The starting design is an antibody Fv modelled against a mostly helical face of a DUF1841 family protein from Bacteroidota.

Target: MNAKEVLKQQFMAIVNNQLREGEPPETALALQRLVGEGYAEADARAMIAQCVAVEIYQVMQNEEPFNLARYLRNLSNLPQTPEES

Starting design: VH: QVQLVQSGAEVKKPGASVKVSCKASGYNIDAYETNWVRQATGQGLEWMGGMFPRFNVTGYAQKFQGRVTMTTNTAISTAYMELSSLRSEDTAVYYCVRGDLVKFKGDFDAVFDPWGQGTLVTVSS VL: QSVLTQPPSASGTPGQRVTISCSGSSSNIGGFGVSWYQQLPGTAPKLLIYSNDQRPSGVPDRFSGSKSGTSASLAIGGLQSEDEADYYCAAGDDSSTDILVFGGGTRLTVL

Binder residues are marked HC (heavy chain) or LC (light chain), unmarked residues belong to the target, and numbering runs sequentially along each chain. All structures and effects here come from computation rather than experiment.

HC Phe52, HC Phe55, HC Leu101 and HC Phe108 cover a hydrophobic surface that includes Ile14, Ile56, Tyr57 and Met60. HC Lys103 forms a salt bridge with Glu84, while the light chain rests against Lys4. Each round edits the baseline, the best design so far, and only edits that beat it are carried forward.

What happens with HC L101G/G106V? The leucine sits among Phe11, Ile56, Tyr57 and Met60, while the glycine grazes Gln50.

Result: The pair is predicted to impair binding, and no reliable pose emerges. Losing the leucine probably empties a central hydrophobic site, though the valine may contribute.

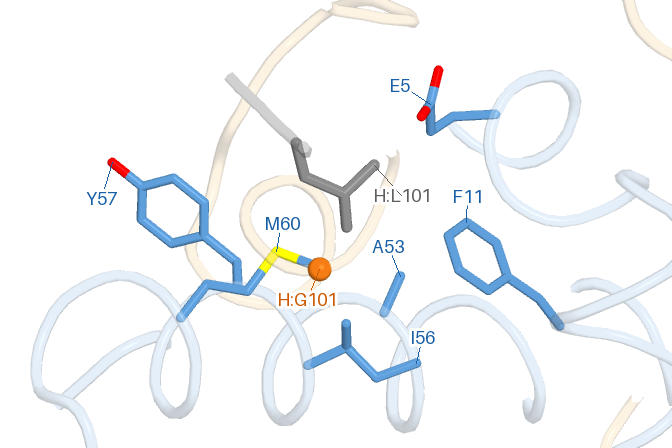
HC L101G overlaid on the earlier pose near Phe11, Ile56, Tyr57 and Met60, with the old side chain gray, the new residue orange and target residues blue. Each close-up shows one of several predicted models, with close polar atoms joined by dashes; the text goes by what most predictions agree on, which may be fewer bonds.

How does HC Y32H/D109L with LC S95I fare? The tyrosine contacts Met60 and hydrogen-bonds to its backbone; the other two lack steady contacts.

Result: This is predicted to improve binding and becomes the baseline. Histidine keeps both Met60 interactions, leucine brushes Glu5, and nearby residues gain contacts with Met1 and Glu5. No single edit can be credited.

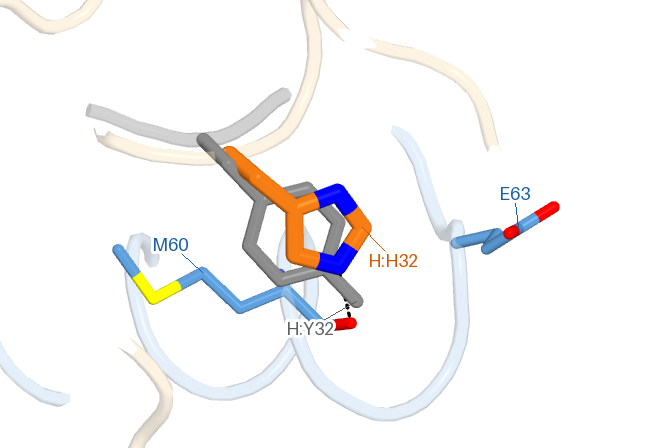
HC Y32H beside Met60 and Glu63.

What about HC A31Y/F108Y? The alanine skims Val59 and Met60, and the phenylalanine lies against Met1, Ala53, Val54, Tyr57 and Glu84.

Result: The edits are predicted to be advantageous and are kept. HC Tyr31 reaches Val59, Glu63 and Glu64, while HC Asn28 and HC His32 gain hydrogen bonds to Glu63. HC Tyr108 retains most of its packing and hydrogen-bonds to Glu84. Both tyrosines plausibly help.

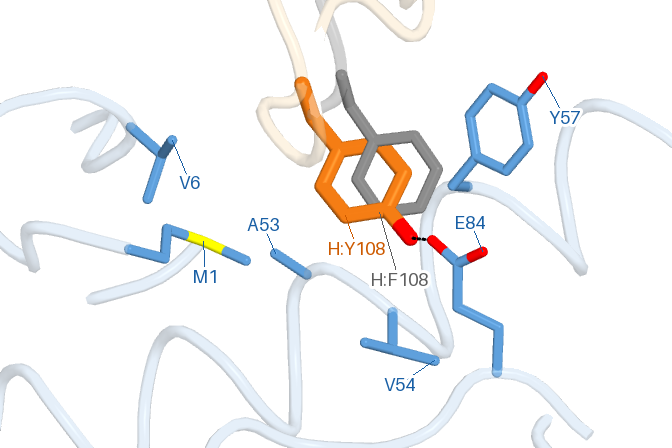
HC F108Y with Ala53, Val54, Tyr57 and Glu84.

What follows from HC D100Y/L101I? The aspartate lightly touches Met60 and Gln61; the leucine now rests on Tyr57 and Met60.

Result: The variant scores far below the baseline. Isoleucine keeps those partners and adds Leu7 and a backbone hydrogen bond to Gln61, while tyrosine finds no lasting partner. The contacts do not explain so large a drop.

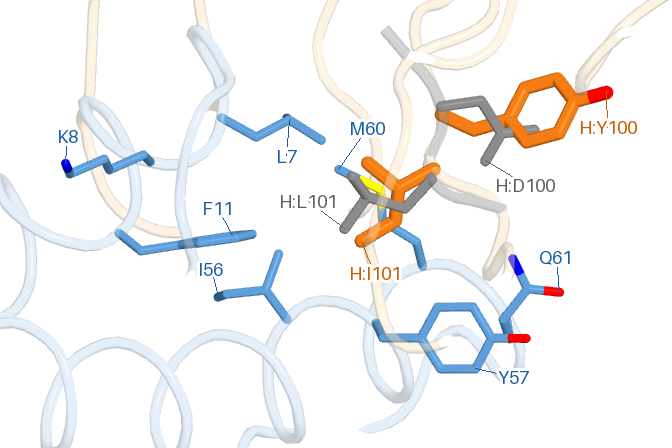
HC D100Y/L101I near Leu7, Tyr57, Met60 and Gln61.

How does HC Y31V/G99A compare? The tyrosine spans Val59, Glu63 and Glu64, and the glycine just reaches Met60.

Result: It is predicted to be harmful. Valine holds only Val59, and both neighboring hydrogen bonds to Glu63 disappear, suggesting it is too short to support this loop contact.

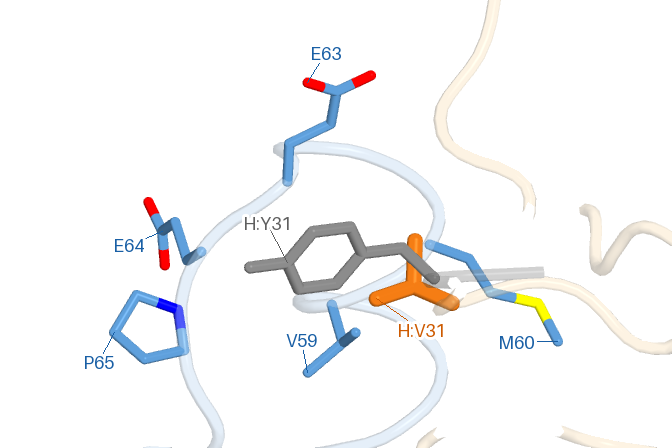
HC Y31V facing Val59, Glu63 and Glu64.

What does HC N28Y/R54F/D100N do? The asparagine's backbone bonds to Glu63, the arginine grazes Pro65, and the aspartate brushes Met60 and Gln61.

Result: The trio is predicted to impair binding severely. Tyrosine keeps the backbone bond, and phenylalanine meets Val59, Pro65 and Phe66 as HC Phe55 loses Val59. The adjacent rings may compete, but the cause is unclear.

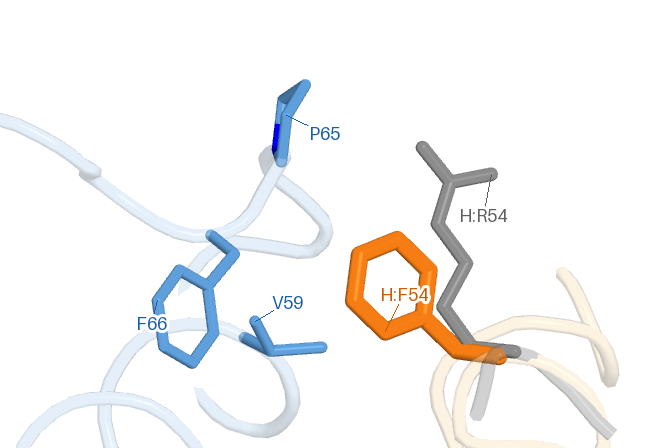
HC R54F with Val59, Pro65 and Phe66.

And HC F55G with LC F32Y? The HC ring nestles among Ile14, Ile56, Val59 and Phe66; the LC ring skims Lys4 and Glu5.

Result: This round scores far below the baseline, without a dependable pose. Stripping the ring from that hydrophobic patch is the likelier cause.

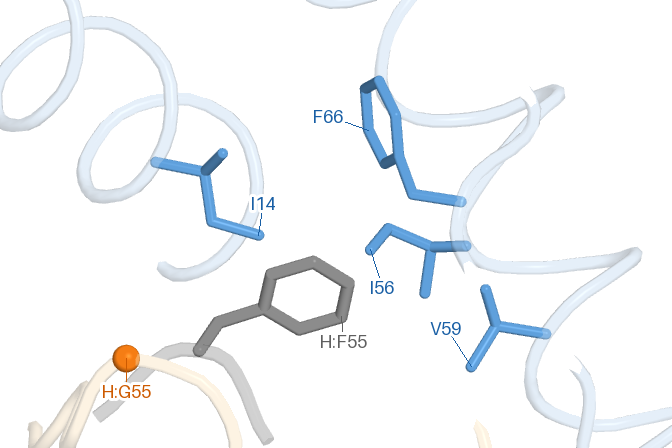
HC F55G overlaid on the earlier pose among Ile14, Ile56, Val59 and Phe66.

What comes of HC Y108S with LC T97P? The tyrosine covers Ala53, Val54 and Tyr57 and bonds to Glu84; the threonine grazes Gln9.

Result: The combination is predicted to be very damaging, and its placement is uncertain. Serine probably cannot replace the ring's surface or reach, and proline may distort its own loop.

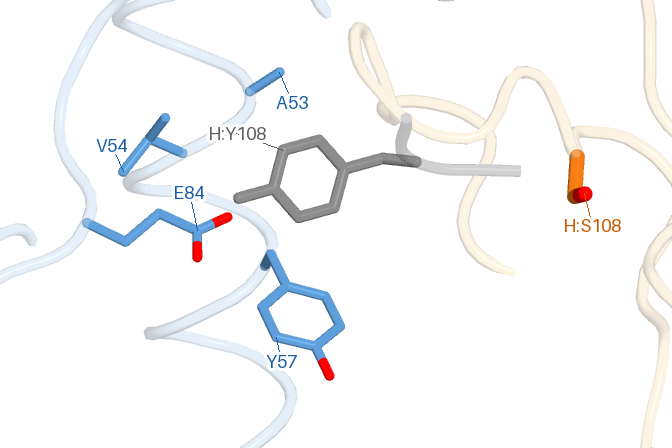
HC Y108S overlaid on the earlier pose near Ala53, Val54, Tyr57 and Glu84.

How about HC Y31D/R54I? The tyrosine lies along Val59, Glu63 and Glu64, with the arginine just touching Pro65.

Result: These edits are predicted to impair binding greatly, leaving no trustworthy pose. Aspartate gives up the ring and may be repelled by the two glutamates.

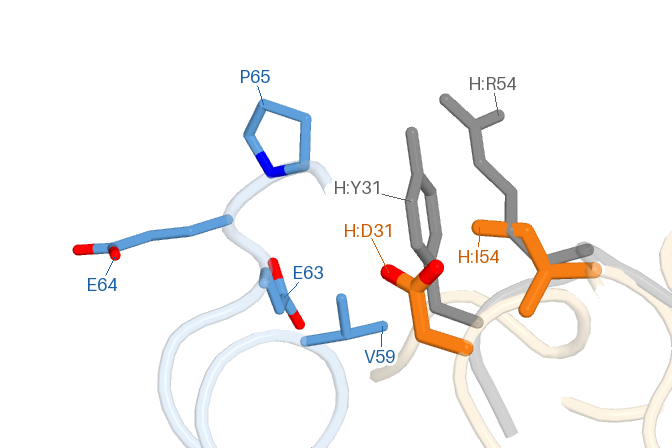
HC Y31D/R54I near Val59, Glu63, Glu64 and Pro65.

Where does HC V57P/V102L land? The first valine contacts Gln10 and Ala13, and the second brushes Tyr57.

Result: It scores far below the baseline. Proline touches Ile14 instead, leucine has no steady partner, and HC Tyr108 loses Val54. Proline's rigid backbone may suit this loop poorly.

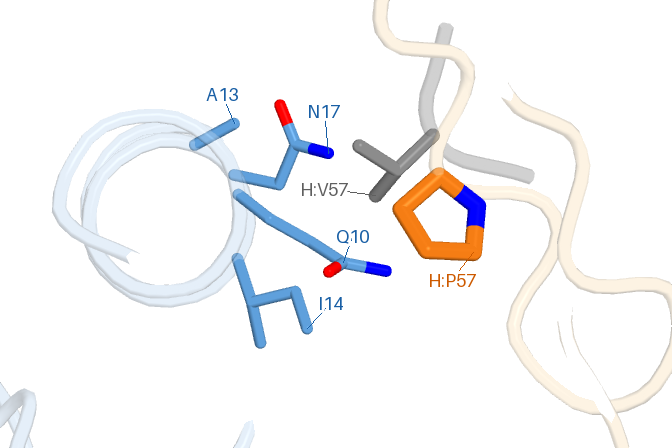
HC V57P beside Gln10, Ala13 and Ile14.

What is the effect of HC Y31A/F55V/K103Q? The tyrosine meets the Glu63 loop, the phenylalanine fills the patch around Ile56, and the lysine touches Tyr57 and pairs with Glu84.

Result: Together they are predicted to be highly harmful, and no pose is convincing. Removing two rings and a charge probably weakens several anchors at once.

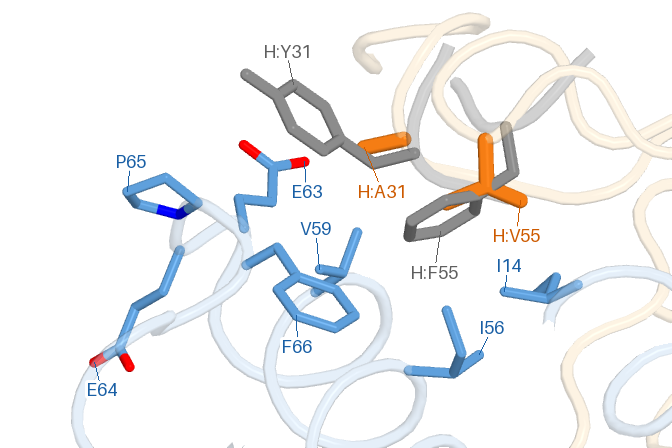
HC Y31A/F55V with Ile14, Ile56, Val59, Glu63 and Phe66.

What about HC Y31Q/Y108M? One tyrosine contacts Val59, Glu63 and Glu64, the other Ala53, Val54, Tyr57 and Glu84.

Result: The design scores far below the baseline. Glutamine misses Glu64, methionine misses Val54 and Glu84, and HC Asn28 loses its bond to Glu63. Flexible chains seem poor substitutes for these rings.

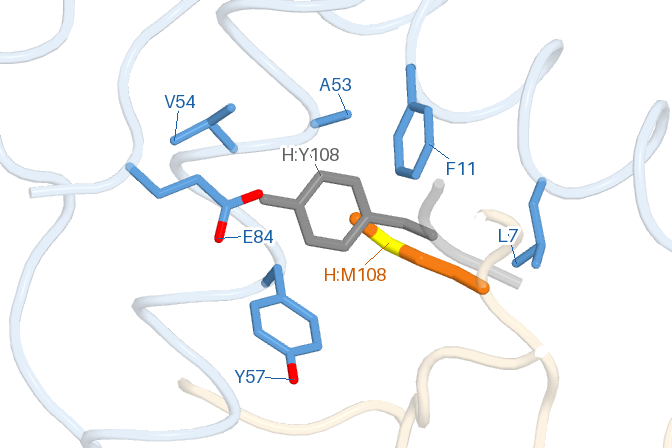
HC Y108M near Ala53, Val54, Tyr57 and Glu84.

How does HC Y108W with LC T97S fare? The tyrosine bridges Ala53, Val54, Tyr57 and Glu84, while the threonine skims Gln9.

Result: This is predicted to be strongly damaging, although serine gains a backbone hydrogen bond to Gln9. Tryptophan touches Lys4, Tyr57 and Glu84 but loses Ala53, Val54 and the hydrogen bond, perhaps being too bulky to sit as tyrosine does.

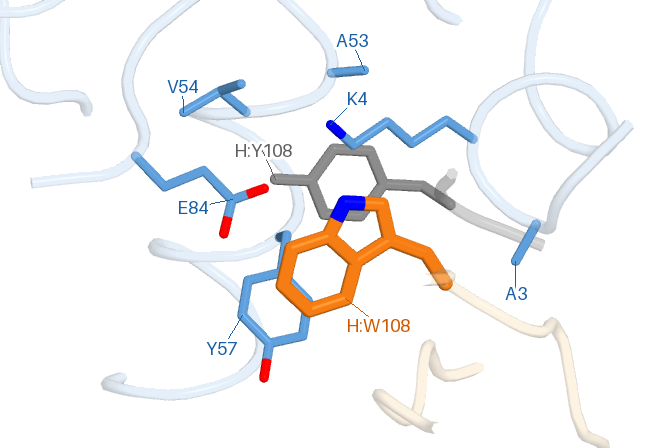
HC Y108W among Lys4, Ala53, Val54, Tyr57 and Glu84.

And HC Y108F with LC I99L? The tyrosine supplies packing and the Glu84 hydrogen bond; the isoleucine grazes Gln10.

Result: The pair scores below the baseline. Phenylalanine preserves the packing without the bond, and leucine meets Leu7. This suggests the hydroxyl matters, though the LC edit prevents a clean test.

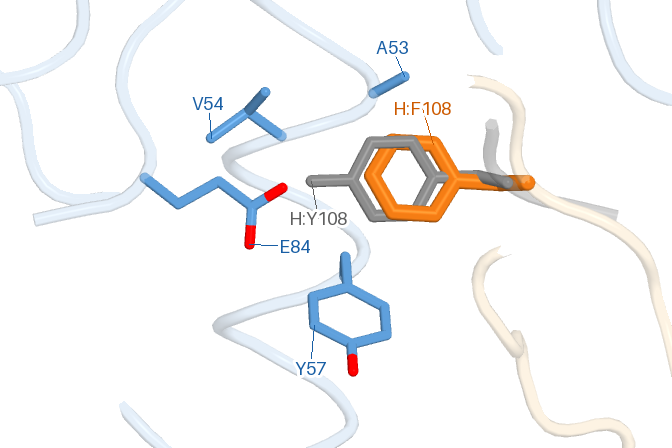
HC Y108F beside Ala53, Val54, Tyr57 and Glu84.

What does HC Y31A/K103R bring? The tyrosine covers Val59, Glu63 and Glu64, and the lysine engages Tyr57 and Glu84.

Result: It is predicted to impair binding, and the pose shifts. Arginine keeps the lysine's contacts, whereas alanine only brushes Val59 and Met60, so the missing ring is the likelier explanation.

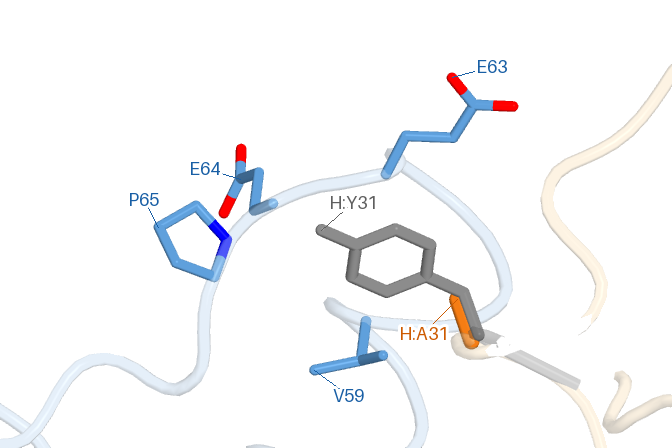
HC Y31A facing Val59, Glu63 and Glu64.

What happens with HC G99R/D107M and LC G31N? The original residues lightly touch Met60, Met1 and Glu5, respectively.

Result: The set is predicted to be harmful. Arginine reaches Phe11, methionine lacks steady contact, asparagine grazes Asn2, and the LC gains backbone hydrogen bonds to Lys8. A charge beside hydrophobic Phe11 may be costly, but the contacts do not settle it.

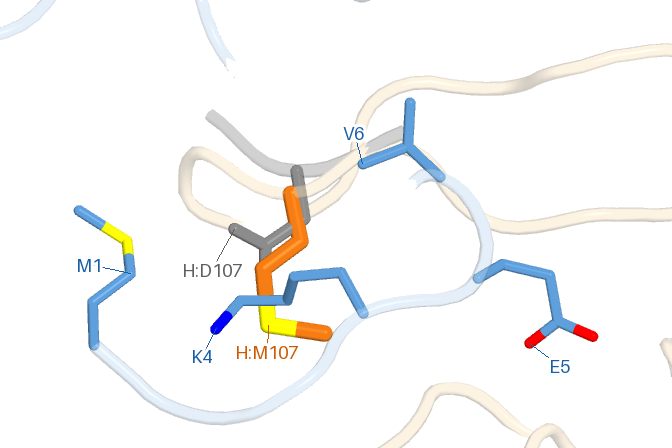
HC D107M near Met1, Lys4 and Glu5.

How does HC E33Y/K103R with LC I99V compare? The glutamate rests on Gln10, the lysine engages Tyr57 and Glu84, and the isoleucine skims Gln10.

Result: This variant scores below the baseline. Tyrosine hydrogen-bonds to Gln10 and reaches Met60, arginine retains the salt bridge, and valine meets Leu7. These added contacts leave the decline unexplained.

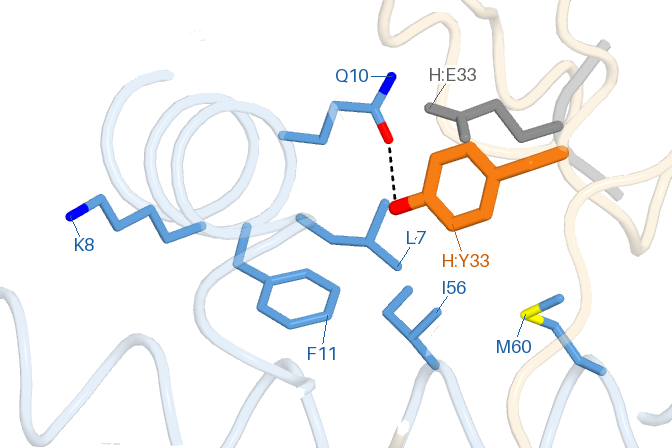
HC E33Y with Lys8, Gln10 and Met60.

What comes of HC F55Y/D107N? The phenylalanine sits among Ile14, Ile56, Val59 and Phe66, and the aspartate brushes Met1.

Result: The edits are predicted to be helpful and are kept. Tyrosine preserves the packing and adds a hydrogen bond to the Phe66 backbone. Asparagine settles against Glu5, possibly because charge repulsion is relieved. Either or both could account for the gain.

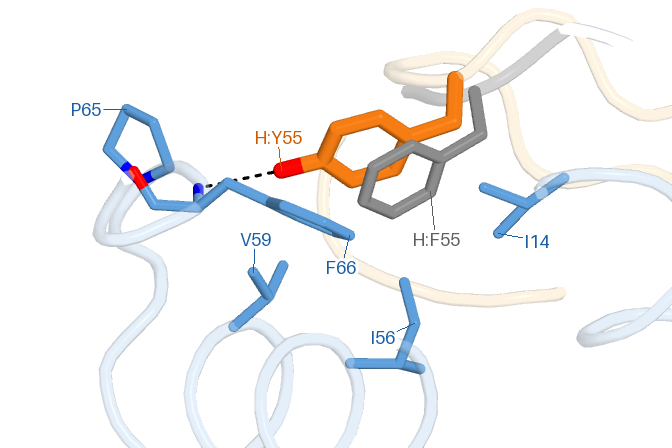
HC F55Y among Ile14, Ile56, Val59 and Phe66.

The best design overall carries HC A31Y/Y32H/F55Y/D107N/F108Y/D109L and LC S95I. It scores far above the start, and its modelled interface is moderately confident.

Final design: VH: QVQLVQSGAEVKKPGASVKVSCKASGYNIDYHETNWVRQATGQGLEWMGGMFPRYNVTGYAQKFQGRVTMTTNTAISTAYMELSSLRSEDTAVYYCVRGDLVKFKGNYLAVFDPWGQGTLVTVSS VL: QSVLTQPPSASGTPGQRVTISCSGSSSNIGGFGVSWYQQLPGTAPKLLIYSNDQRPSGVPDRFSGSKSGTSASLAIGGLQSEDEADYYCAAGDDISTDILVFGGGTRLTVL

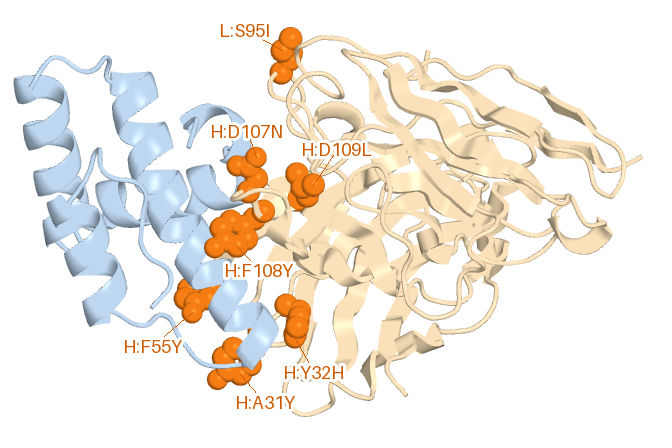
The final complex, with the target pale blue, the binder pale orange and side chains changed from the start as orange spheres.

The predictions favor rings that cover this target's hydrophobic patches while reaching polar groups at their edges. That means tyrosine at HC 31 along Val59 and the Glu63 loop, at HC 55 against Ile14, Ile56 and Phe66, and at HC 108 between Ala53, Val54, Tyr57 and Glu84. The favored design also keeps HC Leu101 in the hydrophobic center, HC Lys103 paired with Glu84 and HC Glu33 by Lys8 and Gln10, with neutral HC Asn107 beside Glu5.

Because edits came in groups, the cautions are inferences. The predictions argue against shrinking those rings, tryptophan at HC 108, negative charge facing Glu63 and Glu64, proline at HC 57, and replacing HC Leu101. Extra contacts alone often fall short, and the favored designs add them while keeping these anchors in place.